A phenylalanine on a helix, right beside a pair of glutamates, gives this site on YbaQ its mix of greasy and acidic surface. YbaQ is a putative bacterial HTH-type transcriptional regulator, and the binder is a nanobody.

The target sequence: MLPTHRKPTLPGKILLEEFLEPLGISQSAFAAHLGGSWTQPKLSAIIHGKRSITEQIALDFSDALGMSPEFWLGLQSDVHLWEASQNRTKISRIRLPLTGRRTAKNHKTISI

The starting nanobody: EVQLVESGGGVVQPGGSLRLSCAASGFTSSIILMYWYRQAAGIERELIASIFKRGTTKYVDSVKGRFTISRDNSENTMYLQMNSLRAEDTGLYYCASHTYYLVGEPIVNKQYWGQGTLVTVSS

This is the structural model for those sequences.
């Protein structure tokens, strides 16, 4: 098996380097703007990859900085998928019939 | 006024190469993110590659290892080098960008689109 991909850039690194730094916003100032339960240590944990971007976090980042919540979640999903892929056994594609030799219903082939 | 103009589309044989360009003009602030979509006939647009100002790239799996996105920030131009082209790569290729306008408060995040350039891969 060949290693084919490097670890994706952490979403927190993208937040810091592509959004906060170019906008001139410090981590402390951003946490203060987000308000509520946000603190600079919580934000720092996201930036350093110690805390994942959840749905609530993605909504907060989308509100404050724009882009969609799906953009922020997608950055996190890339990292999670890469991590999960590193130590797994690949499951074979289903071949029909799955439950026996005779018939499997073609349940739906509409989404392709 | 803000404009994105794609070029470099054309007709190519399977296994061939094309280089797309996207020239950006009329921006008053930095372009943070540029990206390529493609649209085959009868299908919704698909995000295929993106590049941030500081050079981080992302690709959809179907183009990894075949396509390379790059940008020249001094010319506000993005490129897509497409190698090992396949029939399924045929479609209209759109350039897009995100930028911030810092006009008073609050900040404004705005998305811009080009008009598209056609790529046809046929034998």
């Amino acid at each position: 098996m060949l290693p084919t991909h490097r670890k994706p850039t952490l979403p927190g690194k993208i937040l810091l380097e592509e959004f906060l730094e170019p906008l001139g916003i410090s981590q402390s100032a951003f946490a203060a703007h987000l308000g509520g339960s946000w603190t600079q240590p919580k934000l720092s944990a996201i930036i350093h990859g110690k805390r994942s971007i959840t749905e609530q976090i993605a909504l907060d980042f989308s509100d404050a900085l724009g882009m969609s919540p799906e953009f922020w979640l997608g950055l996190q999903s890339d990292v999670h998928l890469w991590e999960a892929s590193q130590n797994r056994t690949k499951i074979s594609r289903i071949r029909l019939p799955l439950t026996g030799r005779r018939t499997a219903k073609n349940h739906k082939t509409i989404s392709i | 006024e803000v404009q994105l103009v794609e070029s470099g589309g054309g007709v190519v044989q399977p296994g061939g190469s094309l280089r797309l360009s996207c020239a950006a003009s009329g921006f008053t602030s930095s372009i943070i993110l540029m990206y390529w979509y493609r649209q085959a006939a009868g299908i919704e647009r698909e995000l295929i590659a993106s590049i941030f100002k500081r050079g981080t790239t992302k690709y959809v799996d179907s183009v990894k290892g075949r396509f390379t996105i790059s940008r020249d920030n001094s010319e506000n131009t993005m490129y897509l080098q497409m190698n090992s082209l396949r029939a399924e790569d045929t479609g209209l290729y759109y350039c897009a960008s995100h930028t911030y306008y810092l006009v008073g408060e609050p900040i404004v995040n705005k998305q811009y689109w080009g008009q598209g350039t056609l790529v046809t891969v046929s034998s």

Every structure and effect here comes from computational prediction, with nothing measured. Numbering runs sequentially along each chain rather than by an antibody scheme, and all swaps are in the binder.

Initially, CDR2 puts Phe52 against target Ile14, Glu18, Phe19 and Phe71, while its Arg54 and Lys58 form salt bridges with target Glu21 and Asp78, respectively. In CDR3, His98 rests on target Met67, and Tyr100 and Asn109 hydrogen-bond to the backbone of target Leu65. Each trial builds on the best version so far, the working design.

Trial 1 combines Phe52Leu, Arg54Lys and Tyr100Trp, which the model says likely diminishes binding. Leu52 no longer reaches target Phe19 or Phe71, although binder Leu33 picks up the latter. Trp100 packs much as tyrosine does but loses the hydrogen bond, and Lys54 keeps arginine's contacts. That makes positions 52 and 100 the likelier culprits.

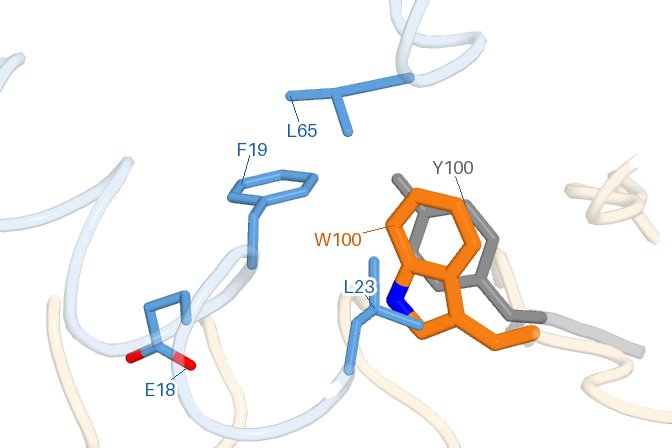
Tyr100Trp near target Phe19, Leu23 and Leu65, with the old side chain gray, the new one orange and target residues blue. These views use one predicted model apiece and draw its polar contacts as dashes; the text counts only contacts that most of the models share.

With trial 2's Phe52Tyr and Thr56Arg in place, predicted binding is far weaker than for the working design. No reliable pose emerges. A hydroxyl pushed into a mostly nonpolar patch could be costly, as could a long arginine where threonine only grazes target Thr9, Ile14 and Glu18.

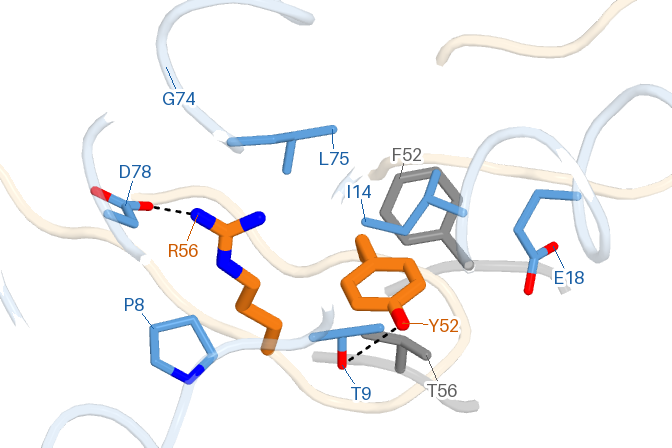
Phe52Tyr and Thr56Arg with target Thr9, Ile14, Glu18 and Leu75.

In trial 3, Leu33Asp, Arg54Ser and Tyr100Lys are a large predicted loss for binding. The model cannot place the nanobody with confidence. Plausibly, charges are unwelcome where CDR1's Leu33 skims target Met67 and Phe71 and where Tyr100 covers hydrophobic surface. Serine also cannot replace arginine's salt bridge.

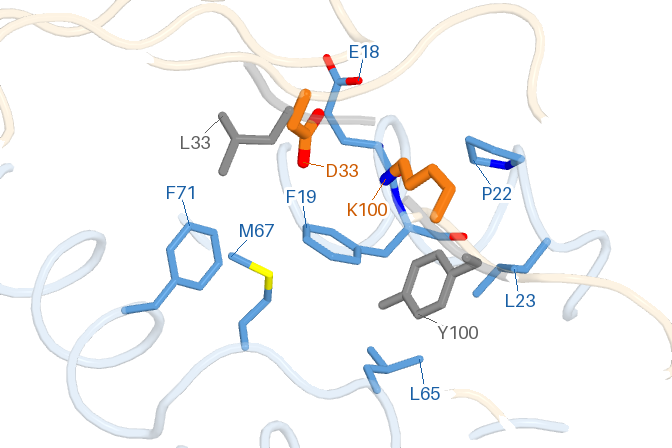
Tyr100Lys and Leu33Asp laid onto the earlier pose, near target Phe19, Leu23, Met67 and Phe71.

Trial 4's variant, with Leu33Asp, Lys53Asn and Arg54Ile, is expected to lose a great deal of affinity. Its pose is uncertain too. The aspartate is again a suspect, but isoleucine also removes the charge facing target Glu21, so no single swap can be blamed.

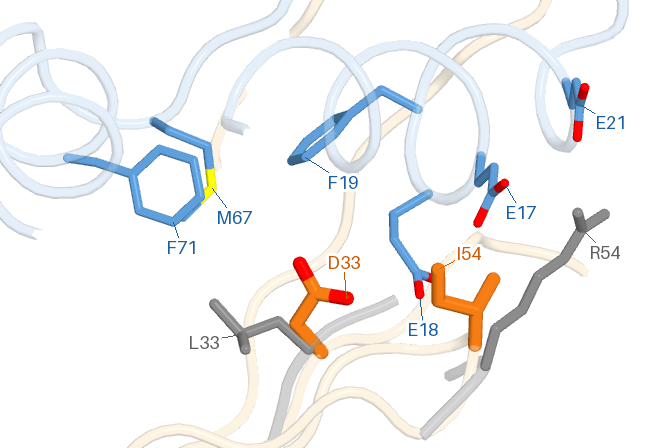
Arg54Ile and Leu33Asp superimposed on the earlier pose, with target Glu18, Glu21, Met67 and Phe71.

For the modelled complex, trial 5's Lys58Ala plus Asn109Trp is an affinity-reducing change. Trp109 keeps the backbone hydrogen bond and adds packing against target Phe19 and Met67, while Ala58 gives up the salt bridge to target Asp78. The lost charge pair may outweigh the added surface.

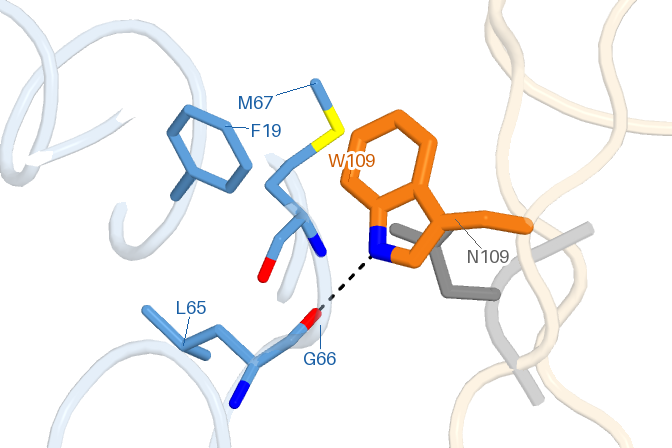
Asn109Trp beside target Phe19, Leu65, Gly66 and Met67.

Trial 6 pairs Lys53Asn with Leu102Phe and, going by the model, likely enhances binding. Both old residues only brush the target. Now Asn53 makes a backbone hydrogen bond with target Glu18, and CDR3's Phe102 lays its broader ring against target Leu23. Either could help, and both enter the working design.

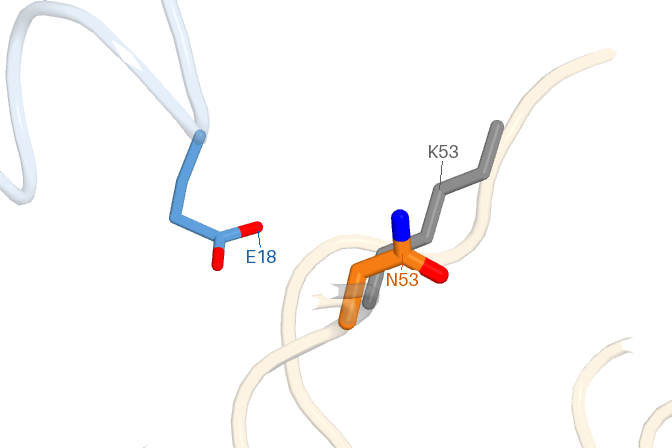
Lys53Asn next to target Glu18.

With Phe52His, Arg54His and Asn109Glu in trial 7, modelled binding is much weaker. There is no trustworthy pose to inspect. Histidine is more polar than phenylalanine and mostly uncharged, so it may suit neither target Ile14 and Phe71 at position 52 nor the target's glutamates at 54. Glu109 also brings a charge to the position beside target Gly66.

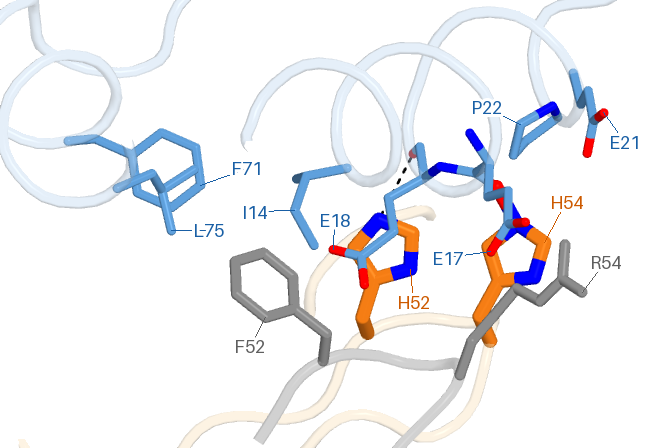
Arg54His and Phe52His among target Ile14, Glu17, Glu18, Glu21 and Phe71.

In trial 8, Thr56Ser, Tyr100Ala and Pro106Thr are a predicted gain for binding. Ser56 trades packing on target Ile14 for a hydrogen bond to target Thr9. Ala100 surrenders tyrosine's packing and hydrogen bond, and position 106 has no lasting contact before or after. The pose shifts, however, and binder Phe102 now reaches target Ile25. Perhaps removing the bulky ring lets the nanobody settle differently. All three swaps carry forward.

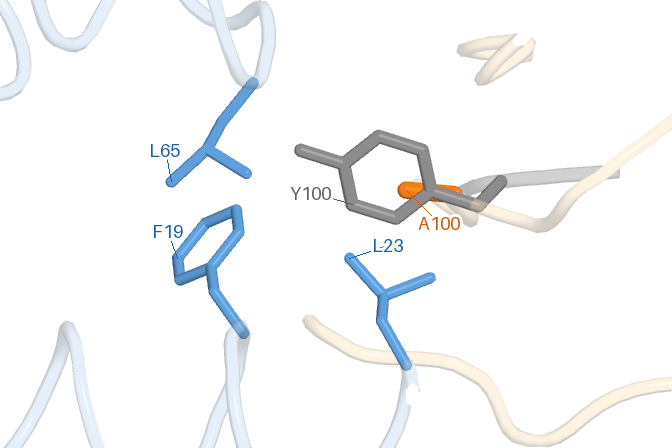
Tyr100Ala with target Phe19, Leu23 and Leu65.

Trial 9's variant, with Tyr35Glu, Arg54Lys and Lys58Arg, is expected to gain affinity. Arg58 keeps the salt bridge to target Asp78, and also leans on target Leu75 and hydrogen-bonds to the backbone of target Gly74, as suits its long reach and broad guanidinium group. This seems the likeliest source of the gain, since Lys54 lies against target Glu17 and Glu18 but loses the bridge to Glu21, and CDR1's Glu35 makes no stable contact. The working design takes all three.

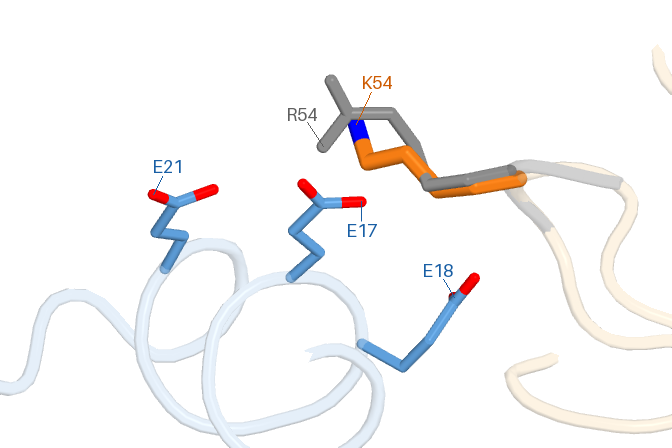
Arg54Lys alongside target Glu17, Glu18 and Glu21.

In trial 10, Glu35Tyr, Arg58Glu and Tyr101Arg make a strongly affinity-reducing change in the computed complex. The binding pose is unresolved. Position 35 merely reverts and Tyr101 has little hold on target Leu23, so repulsion between binder Glu58 and target Asp78 is the natural suspect.

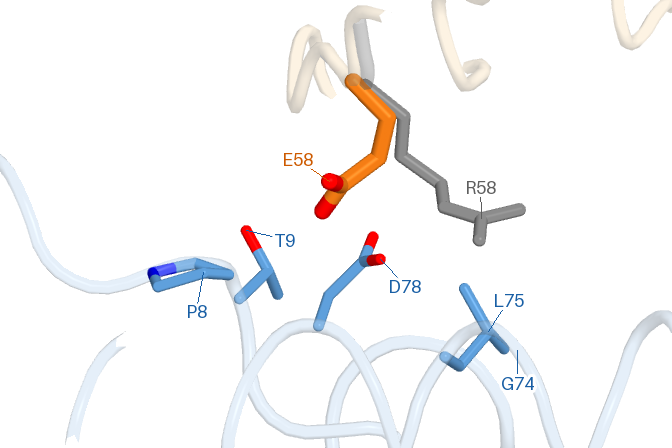
Arg58Glu placed on the earlier pose, near target Gly74, Leu75 and Asp78.

Trial 11 brings Lys54Arg, Ser56Thr and Phe102Leu, which according to the model likely weakens binding. Arg54 regains its bridge to target Glu21 and bonds to the backbone of target Glu17. But Thr56 lacks the hydrogen bond to target Thr9, and Leu102 leaves target Ile25 and hardly meets Leu23. These losses apparently dominate, even with binder Ile107 moving against target Leu23.

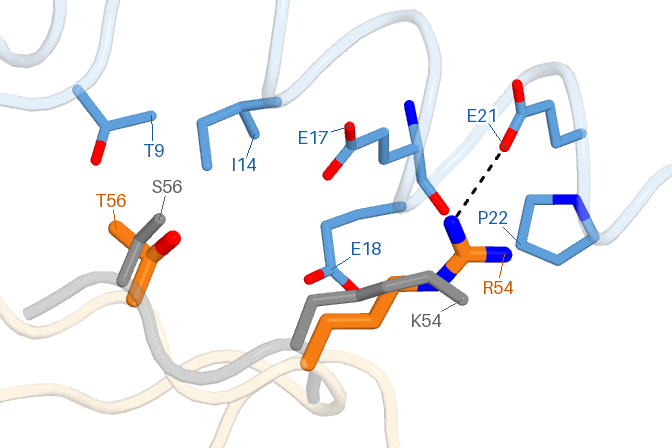
Lys54Arg and Ser56Thr with target Thr9, Ile14, Glu17, Glu18 and Glu21.

With trial 12's Ser30Lys and Arg58Glu in place, predicted binding is far weaker. Lys30 in CDR1 gains a contact with target Pro22. Glu58 still touches target Leu75, but loses arginine's hydrogen bond and salt bridge and sets a negative charge near target Asp78, which supports the repulsion idea.

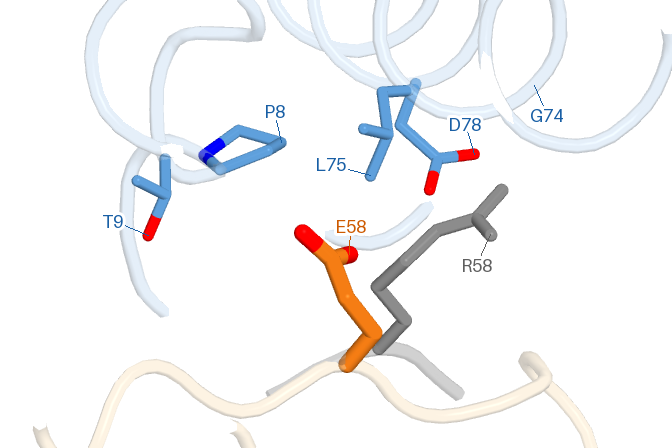
Arg58Glu facing target Gly74, Leu75 and Asp78.

In trial 13, Ile32Phe, Arg58His and Thr99Ser are a computed loss for binding. CDR1's Phe32 keeps isoleucine's contact with target Phe19 and adds Met67, while position 99 stays unengaged. His58 hydrogen-bonds to target Asp78, but that is probably a poor substitute for arginine's salt bridge, packing and backbone bond.

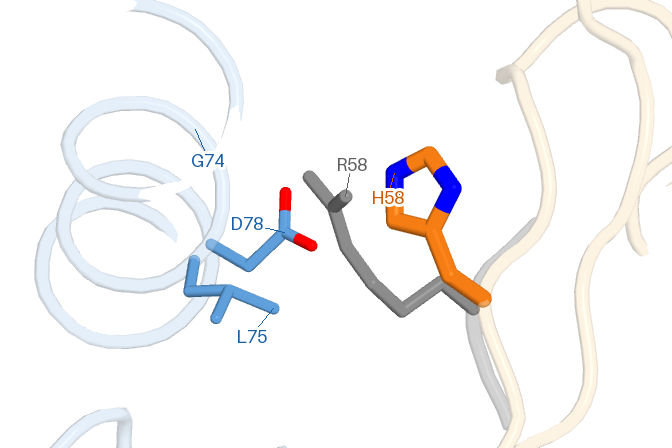
Arg58His beside target Gly74, Leu75 and Asp78.

Trial 14's variant, Phe52Asn with Asn53Tyr, is predicted to lose affinity heavily. The model finds no convincing placement. In the working design, Phe52 nestles among target Ile14, Glu18, Phe71 and Leu75, a space a small amide would presumably fill badly. The added bulk at 53 could contribute too.

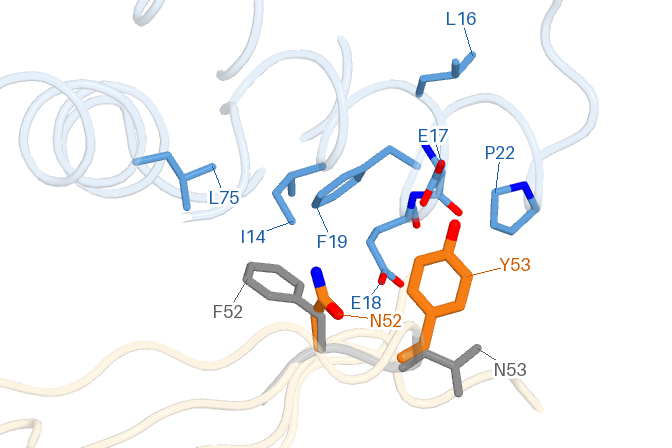
Phe52Asn and Asn53Tyr overlaid on the earlier pose, with target Ile14, Glu18, Phe19 and Leu75.

For the modelled complex, trial 15's Ile32Tyr plus Phe102Leu is an affinity-lowering change. Tyr32 adds contact with target Met67, but Leu102 again largely lets go of target Leu23 and Ile25, with binder Ile107 stepping in at Leu23. Binder Phe52 also slips off target Leu75. Lost hydrophobic packing is a reasonable explanation, though either swap could be responsible.

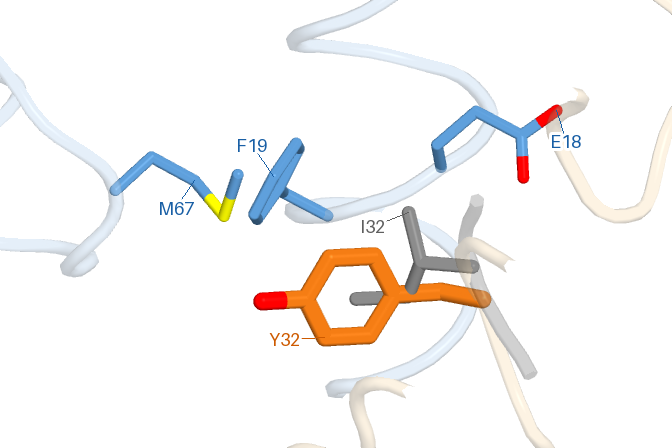
Ile32Tyr near target Glu18, Phe19 and Met67.

Trial 16 introduces Leu33Phe, Phe52Thr and Asn109Arg, and the model suggests this diminishes binding sharply. Without a dependable pose, the cause is a guess. Threonine lacks the ring at 52, while the larger residues at 33 and 109 might crowd the target around Gly66 and Met67.

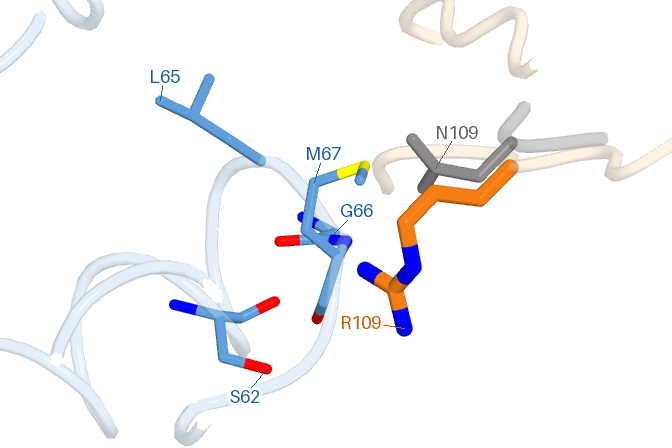
Asn109Arg mapped onto the earlier pose, by target Leu65, Gly66 and Met67.

With Ile32Asn, Ser56Lys and Phe102Ser in trial 17, computed binding is much weaker than for the working design. Asn32 exchanges packing on target Phe19 for a bond to the backbone of target Glu18. Lys56 touches target Thr9 and Ile14 without serine's hydrogen bond, and Ser102 all but abandons target Leu23 and Ile25. New packing by binder Leu33 and Ile107 seems insufficient to compensate.

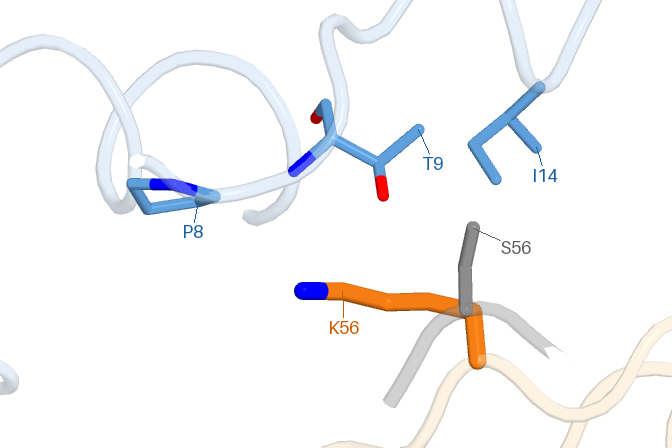
Ser56Lys with target Pro8, Thr9 and Ile14.

The best design overall is the one from trial 9, which has a confidently modelled interface and is predicted to bind far better than the start. It carries Tyr35Glu, Lys53Asn, Arg54Lys, Thr56Ser, Lys58Arg, Tyr100Ala, Leu102Phe and Pro106Thr.

Its sequence: EVQLVESGGGVVQPGGSLRLSCAASGFTSSIILMEWYRQAAGIERELIASIFNKGSTRYVDSVKGRFTISRDNSENTMYLQMNSLRAEDTGLYYCASHTAYFVGETIVNKQYWGQGTLVTVSS

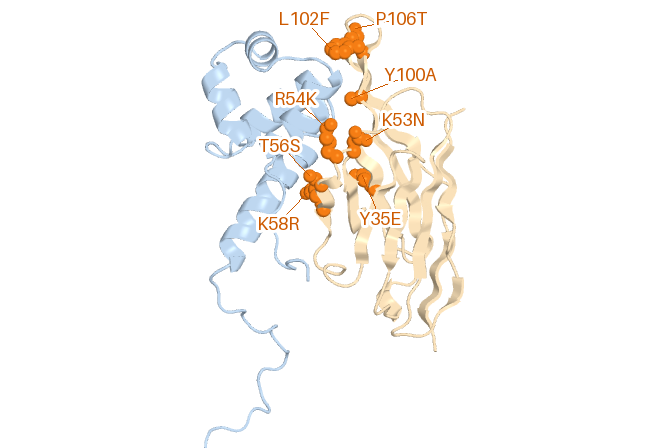
The whole final complex, with the target pale blue, the binder pale orange and side chains that differ from the start as orange spheres.

Because the swaps always come in groups, individual preferences are inferences, but the predictions favor an interface led by CDR2. That means phenylalanine at 52 against target Ile14, Phe71 and Leu75, and arginine at 58 for target Asp78 and the Gly74 backbone. Between them, Asn53 and a basic residue at 54 engage target Glu18 through backbone hydrogen bonds, and a small serine at 56 bonds to target Thr9.

In CDR3, they favor phenylalanine at 102 over target Leu23 and Ile25, while position 100 can be as small as alanine. Binder Ile32, His98 and Asn109 complete the footprint on target Phe19, Met67 and the Leu65 backbone, respectively. The things to avoid, on these predictions, are an acid at 58 or 33, a smaller or more polar residue at 52, and losing the ring at 102.